# Fitting a helical minibinder to a DUF4168 protein

A surface that mixes oily and charged side chains asks two things of a binder: cover the hydrophobic groups closely, and leave the charges with partners or with access to water. This largely helical site on a DUF4168 domain-containing protein from Apibacter poses that problem, with phenylalanines, leucines and methionines lying among lysines, arginine and acidic residues.

Target sequence, possibly one domain of the protein: MQSFKTYFHIFLLLASFSISYAQNNNSYIPEEITENQLNKLDEDLNLDDFQKFELHEFILEKTIKLKNAMDKGIDDGELRFLMENHNREIDFKLKEVLSTEQYNKYLQLKRDRAINQNHKKKKKKKSSK

Starting binder, 63 residues forming two helices: SKTEQEKMEEELEEMEEEFEEFMKKMAKKLKKQGVSKKEAKKILKKYEREFMFLAFNMKRLIQ

The predicted pose of the binder on its target:
Amino acid sequence: MQSFKTYFHIFLLLASFSISYAQNNNSYIPEEITENQLNKLDEDLNLDDFQKFELHEFILEKTIKLKNAMDKGIDDGELRFLMENHNREIDFKLKEVLSTEQYNKYLQLKRDRAINQNHKKKKKKKSSK
Amino acid sequence: SKTEQEKMEEELEEMEEEFEEFMKKMAKKLKKQGVSKKEAKKILKKYEREFMFLAFNMKRLIQ
């Protein structure tokens, strides 16, 4: 998480000083993105070495592919389709590589996040009266 | 875990707000420099695409 925020602020800073730099928008490193996402999965699911290797290679490949597509200036509808497809491919790979127990925990964590976000909205509504 | 998820969501919201202010500032800067409306939209779209890539991958950590 800290690396995403750091890259974002560096991007804003450099782009503020130079429009030419902002036009070249290539400051993010897919490898660091992949490692952050893999580390989170490992923290949540306790991956073994084989799972880490398989997921690292797959996530990195897809992240590079998505970055390259976004840099080519495709239209917004096509971009949304590619982003949605990216998520589906990653989730399918997780189902293939994870044990049934790990995958069920992954789904539970996603559901818990969705439920927590709904409770947060209810609390905000209630306190605003 | 709850606190970590809440921190990530708050950071993403802050980044979205900061990016929107950046886009407004850059739009004004491009206009002052005499950049055509068409060219300014192209440049701003590139900024938007970079932010979308970053936000998209950050959201994978929250999911």

All structures here are computed, and each change in binding is a model's assessment of the interface rather than a measurement. Every mutant is compared with the parent sequence, meaning the best design up to that point. Edits are always in the binder.

## Q5E+M52Q

With Q5E+M52Q, predicted affinity is much higher. On the binder's first helix, Gln5 lies against target Arg113 and hydrogen bonds to its backbone. Glu5 keeps the packing and trades that bond for salt bridges to target Lys40 and Arg113, a natural fit for an acid between two positive charges.

On the second helix, Met52 rests on target Leu79, whereas Gln52 only grazes the area. Binder Arg60 also loses its salt bridge to target Asp91. The new charge pairs are a plausible source of the gain, though neither edit is tested alone. Both enter the parent sequence.

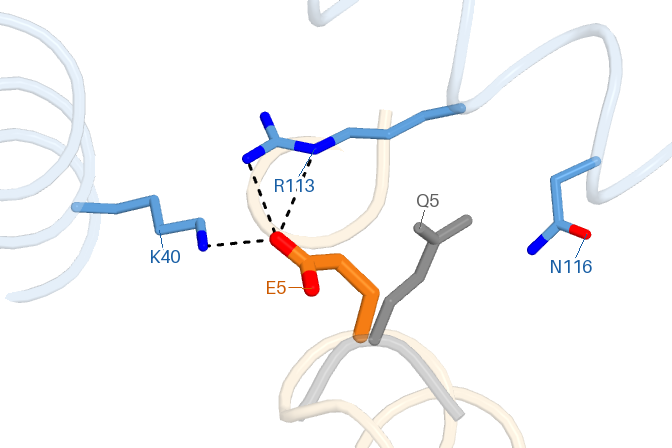
Q5E beside target Lys40, Arg113 and Asn116, with the old side chain in gray, the new one in orange and target residues in blue. Each close-up shows one of several predicted models, with close polar atoms joined by dashes; the text follows the consensus of the predictions, so the two can differ.

## E13D+F22W

The E13D+F22W mutant is expected to be a far weaker binder. In the parent sequence, binder Glu13 pairs with target Lys124, and binder Phe22 sits on target Leu12 and Ala15. Aspartate has less reach and tryptophan needs more room, so either could be at fault, but the model finds no reliable placement to inspect. Neither edit is kept.

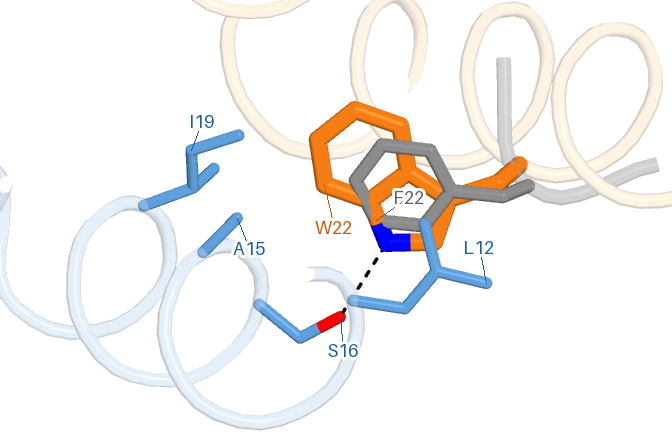
F22W near target Leu12, Ala15, Ser16 and Ile19.

## E11D

E11D leaves predicted affinity essentially unchanged. Binder Glu11 has no consistent partner at this stage, while the shorter Asp11 leans on target Lys5 and forms a salt bridge with it. Meanwhile, binder Glu5 comes near the like charge of target Asp44. That repulsion may offset the gain, or an ion pair exposed to water may simply be worth little. The parent sequence stays.

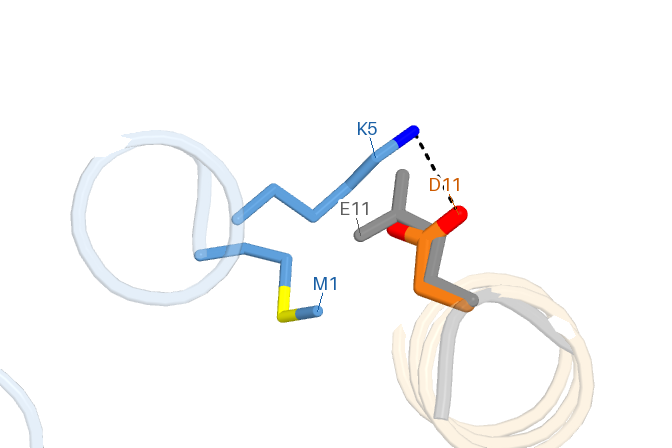
E11D with target Met1 and Lys5.

## K46Y+Y47F+R49H+Q63H

Predicted affinity falls steeply for K46Y+Y47F+R49H+Q63H, and the mutant cannot be positioned with confidence. In the parent sequence, binder Lys46 touches target Gln23, binder Tyr47 covers target Phe11, Ala15 and Ala22, and the binder's terminal Gln63 makes only glancing contact.

Binder Arg49 does three jobs, pairing with target Asp76, hydrogen bonding to the Ile74 backbone and resting on Leu79. A shorter, mostly neutral histidine would struggle to do all three, although it cannot be singled out. The set is dropped.

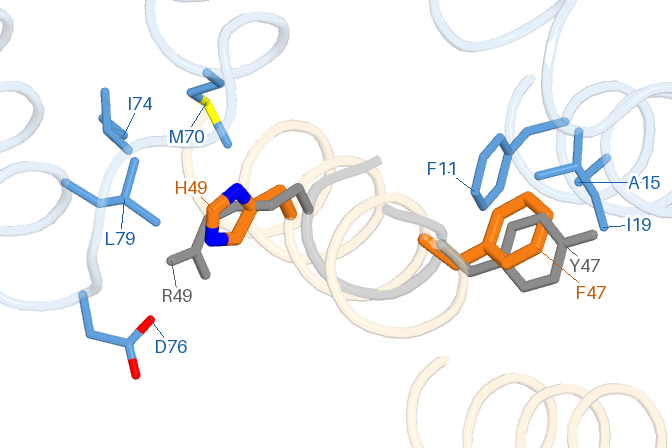
Y47F and R49H among target Phe11, Ala15, Ile74, Asp76 and Leu79.

## E11D+E18R+M26Q+Y47N

E11D+E18R+M26Q+Y47N is expected to be a stronger binder. Binder Asp11 again pairs with target Lys5. Binder Arg18 lies on target Phe8, as the glutamate did, but here lacks its hydrogen bond to His9. Binder Gln26 exchanges the methionine's packing on target Ile19 for a hydrogen bond to the Ala15 backbone, and binder Asn47 retains only target Phe11 from the tyrosine's partners.

Elsewhere, binder Phe19 gains target Phe11, and binder Glu9 gains target Gln117. Smaller polar side chains may let the helices settle differently. Since E11D was neutral alone, the benefit probably involves the other edits. All four are carried forward.

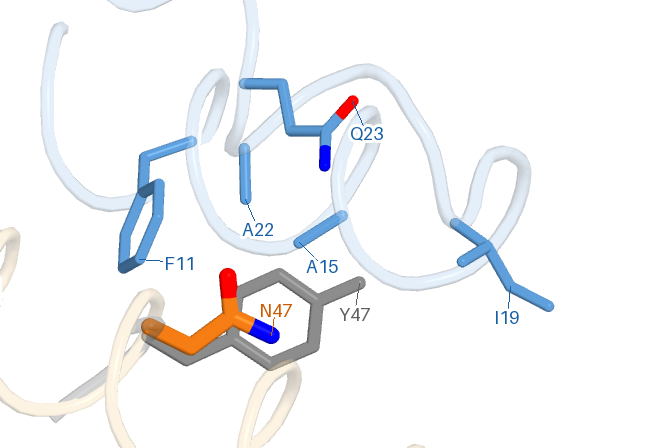
Y47N beside target Phe11, Ala15, Ile19, Ala22 and Gln23.

## E9L

Predicted affinity is higher with E9L. On the first helix, binder Glu9 forms a salt bridge with target Arg113 and both packs against and hydrogen bonds to Gln117. Leu9 keeps only the packing, yet new hydrogen bonds appear at the binder's far end, from the Ile62 backbone to target Gln117 and from Gln63 to target Tyr106.

Leucine favors helices and is cheaper to remove from water, and target Arg113 already has binder Glu5 as a partner, which may explain why this charge is dispensable. Leu9 joins the parent sequence.

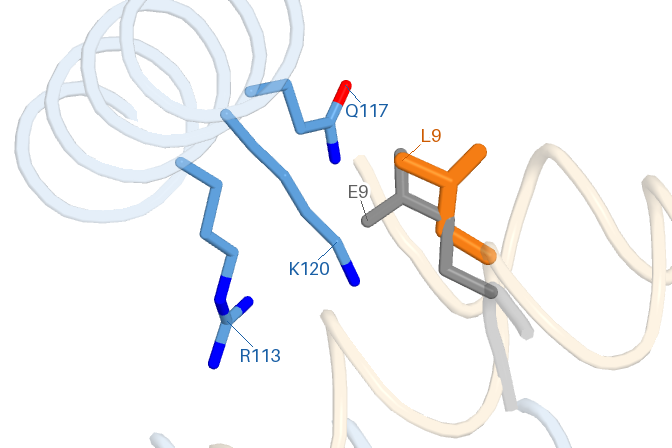
E9L with target Arg113, Gln117 and Lys120.

## E5R+M15I+F22Y+F53A

For E5R+M15I+F22Y+F53A, predicted affinity is far lower, with no dependable model of the complex. Arginine at binder position 5 would face the positive target Lys40 and Arg113. Alanine at 53 removes a ring that contacts target Ile33, Thr63, Leu66, Lys67 and Met70. The milder edits alter binder Met15, on target Phe8, and binder Phe22, on target Leu12, Ala15 and Ser16. Repulsion and a cavity are both likely costs, and all four edits are discarded.

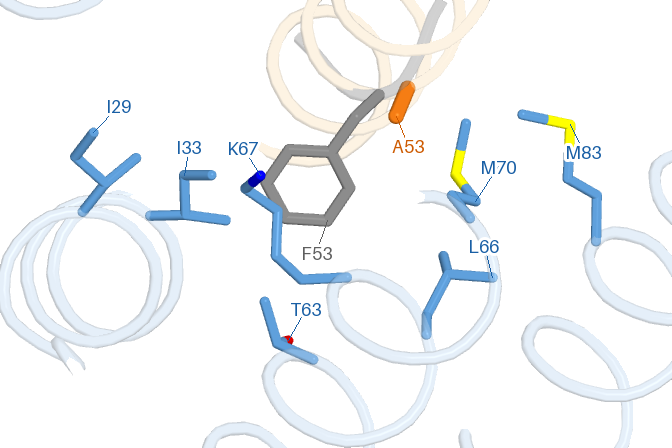
F53A laid onto the earlier design's pose, among target Ile33, Thr63, Leu66, Lys67 and Met70.

## N57P

N57P alone is expected to make a much weaker binder. Binder Asn57, in the second helix, nestles against target Phe4 and Ile33 and hydrogen bonds to Gln37 through both side chain and backbone. Proline has neither the side-chain amide nor a backbone NH, and it tends to kink helices. No trustworthy structure emerges to separate lost bonds from a distorted helix. Asn57 remains.

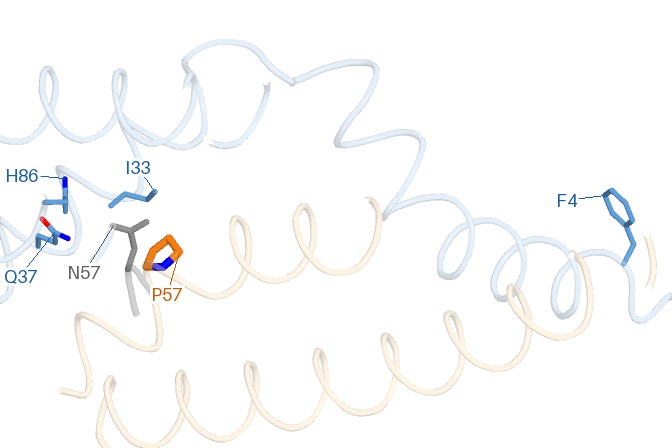
N57P near target Phe4, Ile33, Gln37 and His86.

## R18Q+F22E+Q52F+Q63K

The R18Q+F22E+Q52F+Q63K mutant has much lower predicted affinity. Binder Gln18 stays on target Phe8 but loses the hydrogen bond to His9 that Arg18 makes in the current parent sequence. Binder Glu22 gives up target Ala15 and puts a charge against Leu12, while binder Phe52 merely brushes target Met83.

Binder Lys63 loses the glutamine's hydrogen bonds to target Tyr106 and Arg113 and ends up near the positive Lys110 and Arg113. Both new charges look poorly placed, and a restored salt bridge from binder Arg60 to target Asp91 does not compensate. Nothing is retained.

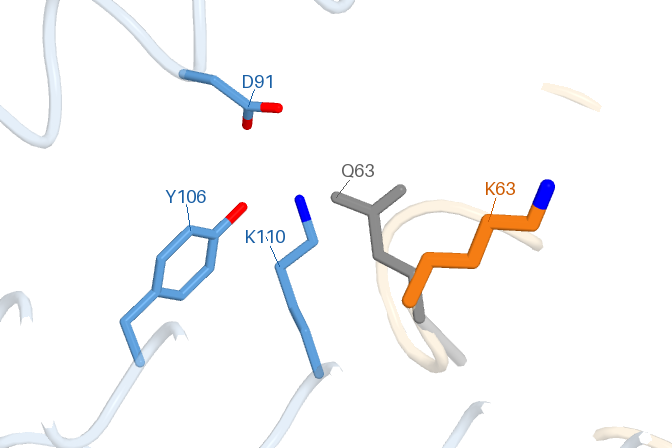
Q63K with target Asp91, Tyr106 and Lys110.

## Q52H

Q52H sharply lowers predicted affinity. Binder Gln52 only skims target Met70, Leu79 and Met83, whereas His52 packs on Met83. Farther away, binder Gln63 loses its hydrogen bonds to target Tyr106 and Arg113, and binder Glu6 loses its bond to target Asn116. The rigid ring may nudge the binder out of register, but the local contacts do not explain so large a drop. Gln52 stays.

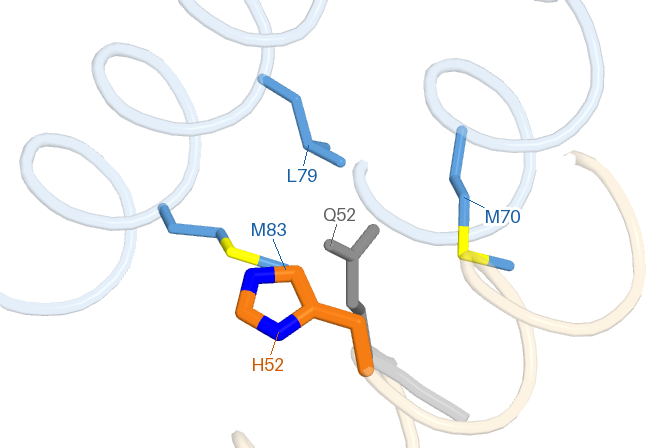
Q52H beside target Met70, Leu79 and Met83.

## E5Q+E50N+F56Q+L61A

E5Q+E50N+F56Q+L61A is expected to bind far more weakly, and its placement is uncertain. The first two edits remove the charges that pair binder Glu5 with target Lys40 and Arg113, and binder Glu50 with target Lys67. The others strip away hydrophobic bulk: binder Phe56 fits among target Leu66, Met83, His86 and Asn87, and binder Leu61 spans target Met1, Phe4, Asn36, Gln37 and Lys40. Blame cannot be divided among so many losses, and the parent sequence stands.

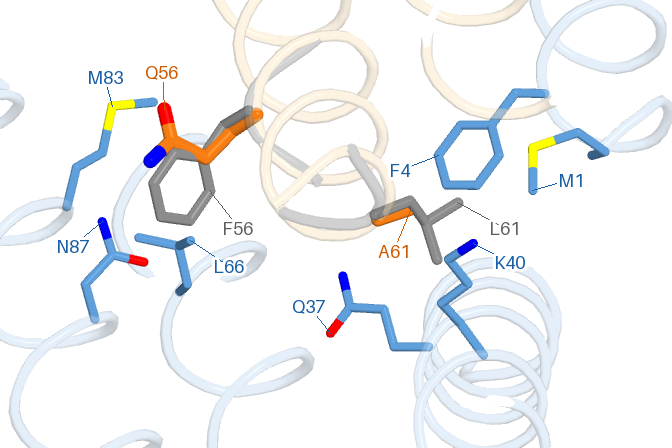
L61A and F56Q laid onto the earlier design's pose, near target Met1, Phe4, Gln37, Lys40, Leu66, Met83 and Asn87.

## E5Y+F19R+F56Y+L61I

A large drop in predicted affinity follows E5Y+F19R+F56Y+L61I. Binder Tyr5 still rests on target Arg113 but cannot form salt bridges. Binder Arg19 abandons the phenylalanine's contacts with target Phe8 and Phe11, and binder Ile61 no longer reaches target Met1 or Phe4.

Binder Tyr56 keeps most of its ring packing and adds hydrogen bonds to target His86 and the backbones of Met83 and Asn87. Whatever those are worth, the lost charge pairing and hydrophobic cover appear to dominate. The mutant is set aside.

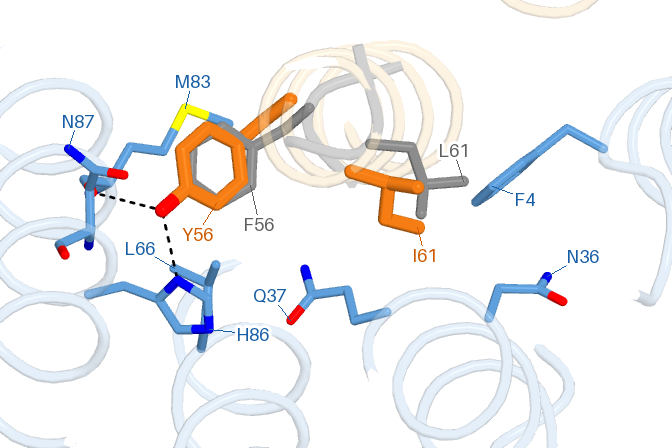
F56Y and L61I among target Phe4, Asn36, Gln37, Leu66, Met83, His86 and Asn87.

## M15L+F19Q

With M15L+F19Q, the design is expected to be a much weaker binder. The whole binder shifts, and its Leu15 meets target Phe11 where the methionine met Phe8. Binder Gln19 holds no lasting contact, and binder Met8 leaves target Met1. As with arginine at 19, a polar replacement fails to cover the target's aromatic rings, suggesting that Phe19 helps seat the first helix, though M15L may contribute. Neither edit is adopted.

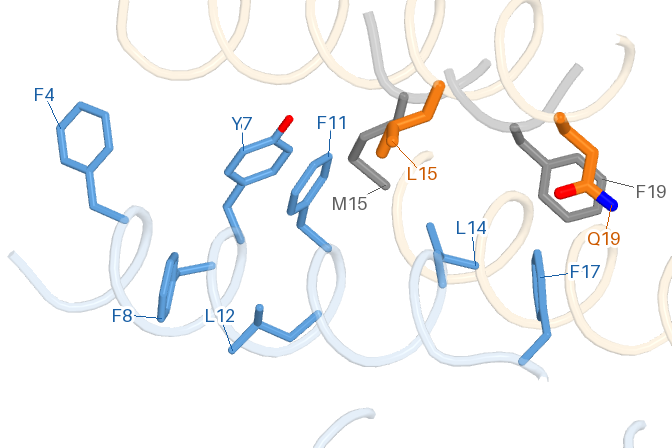
M15L and F19Q near target Phe4, Tyr7, Phe8, Phe11 and Leu12.

## E5Q+R18E+E48D+Q52L

Predicted affinity is much lower for E5Q+R18E+E48D+Q52L. Binder Gln5 replaces its salt bridges with hydrogen bonds to target Asn116 and the Arg113 backbone. Binder Glu18 keeps target Phe8 and His9 and adds Leu12, binder Leu52 packs on target Met70 and Met83, and binder position 48 has no regular partner either way.

Hydrogen bonds from binder Glu6, Ile62 and Gln63 disappear. The result roughly mirrors the first mutant, again implicating positions 5 and 52 without separating them. These edits are left behind.

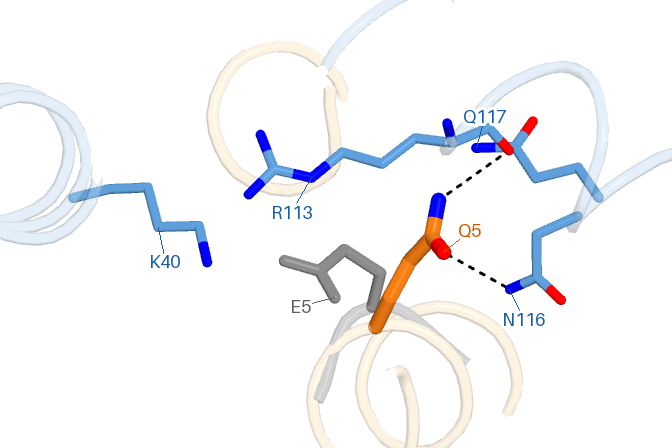
E5Q with target Lys40, Arg113, Asn116 and Gln117.

## K46N+F51M+F56L+R60K

K46N+F51M+F56L+R60K gives far lower predicted affinity and no convincing arrangement of the two chains. Binder Lys46 hardly reaches target Tyr21, so the other edits are likelier causes. They remove the rings of binder Phe51, on target Phe8, and binder Phe56, beside target Leu66 and Met83. They also shorten binder Arg60, which lies along target Gln37 and Ile90 and hydrogen bonds to Asn87. Keeping hydrophobicity or charge may not suffice when shape changes. The parent sequence is unchanged.

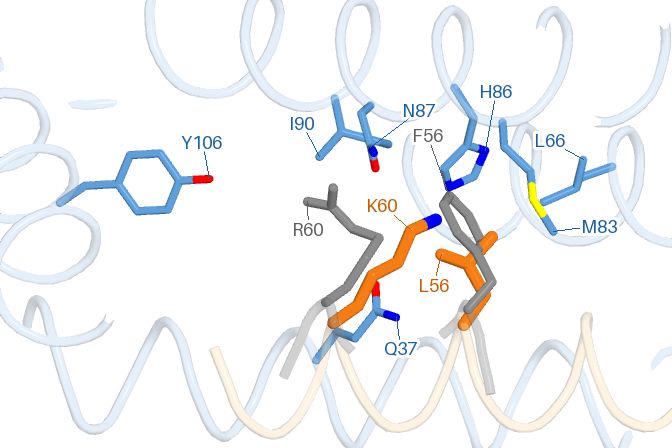
R60K and F56L laid onto the earlier design's pose, among target Gln37, Leu66, Met83, His86, Asn87 and Ile90.

## F53N

F53N is expected to be a far weaker binder. Binder Phe53 fills the space bounded by target Ile33, Thr63, Leu66, Lys67 and Met70. Asparagine would underfill it and bring a polar amide into largely oily surroundings. The model offers no credible complex, as with the mutant containing F53A, but here a single edit is responsible. Phe53 is kept.

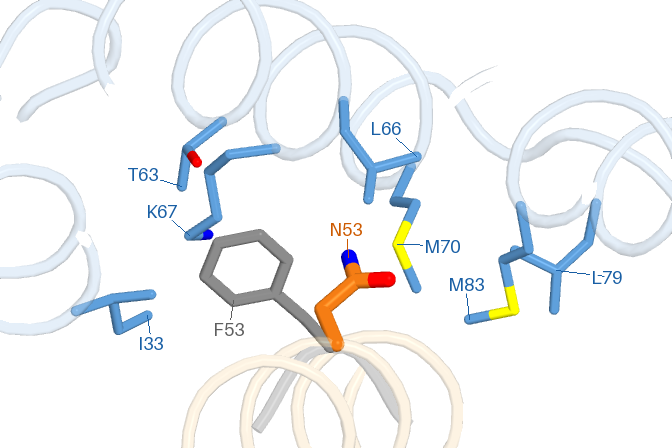
F53N laid onto the earlier design's pose, near target Ile33, Thr63, Leu66, Lys67 and Met70.

## The resulting design

The best design carries Q5E+E9L+E11D+E18R+M26Q+Y47N+M52Q. Its interface is modelled with confidence, and its predicted affinity is far higher than that of the starting binder.

Final sequence: SKTEEEKMLEDLEEMEERFEEFMKKQAKKLKKQGVSKKEAKKILKKNEREFQFLAFNMKRLIQ

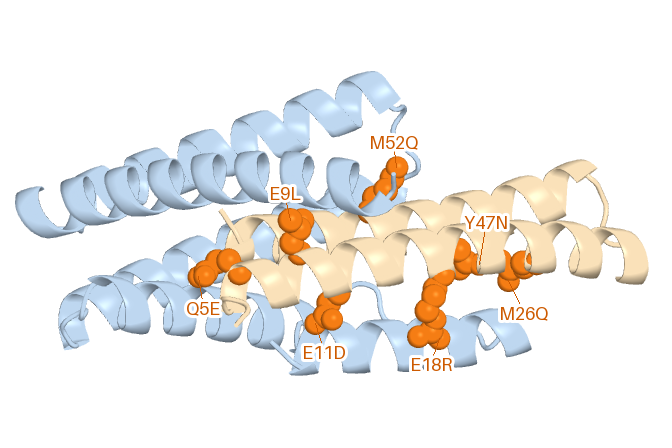
The whole final complex, with the target in pale blue, the binder in pale orange and side chains that differ from the start as orange spheres.

## What this target wants

On the binder's second helix, the predictions favor an aromatic ring at 53, against target Leu66 and Met70, and asparagine at 57, bonded to target Gln37. Single edits support keeping both. Evidence from combined edits also favors Phe56 and Leu61 for packing, and long arginines at 49 and 60 to reach target Asp76 and Asn87. Hydrophobic binder residues Met15, Phe19, Phe22 and Phe51 cover the target's patch of Phe8, Phe11 and Leu12.

Around that core, the predictions favor an acid at binder position 5 between target Lys40 and Arg113, leucine over glutamate at 9, and glutamine at 52. Arg18, Gln26 and Asn47 are supported only as a group.

The changes to avoid are small or polar replacements for the binder's core rings, proline at 57, histidine at 52 and, probably, positive charges facing target Arg113. An extra contact is not enough to justify an edit: a new salt bridge can leave predicted affinity flat, and giving one up can accompany a gain.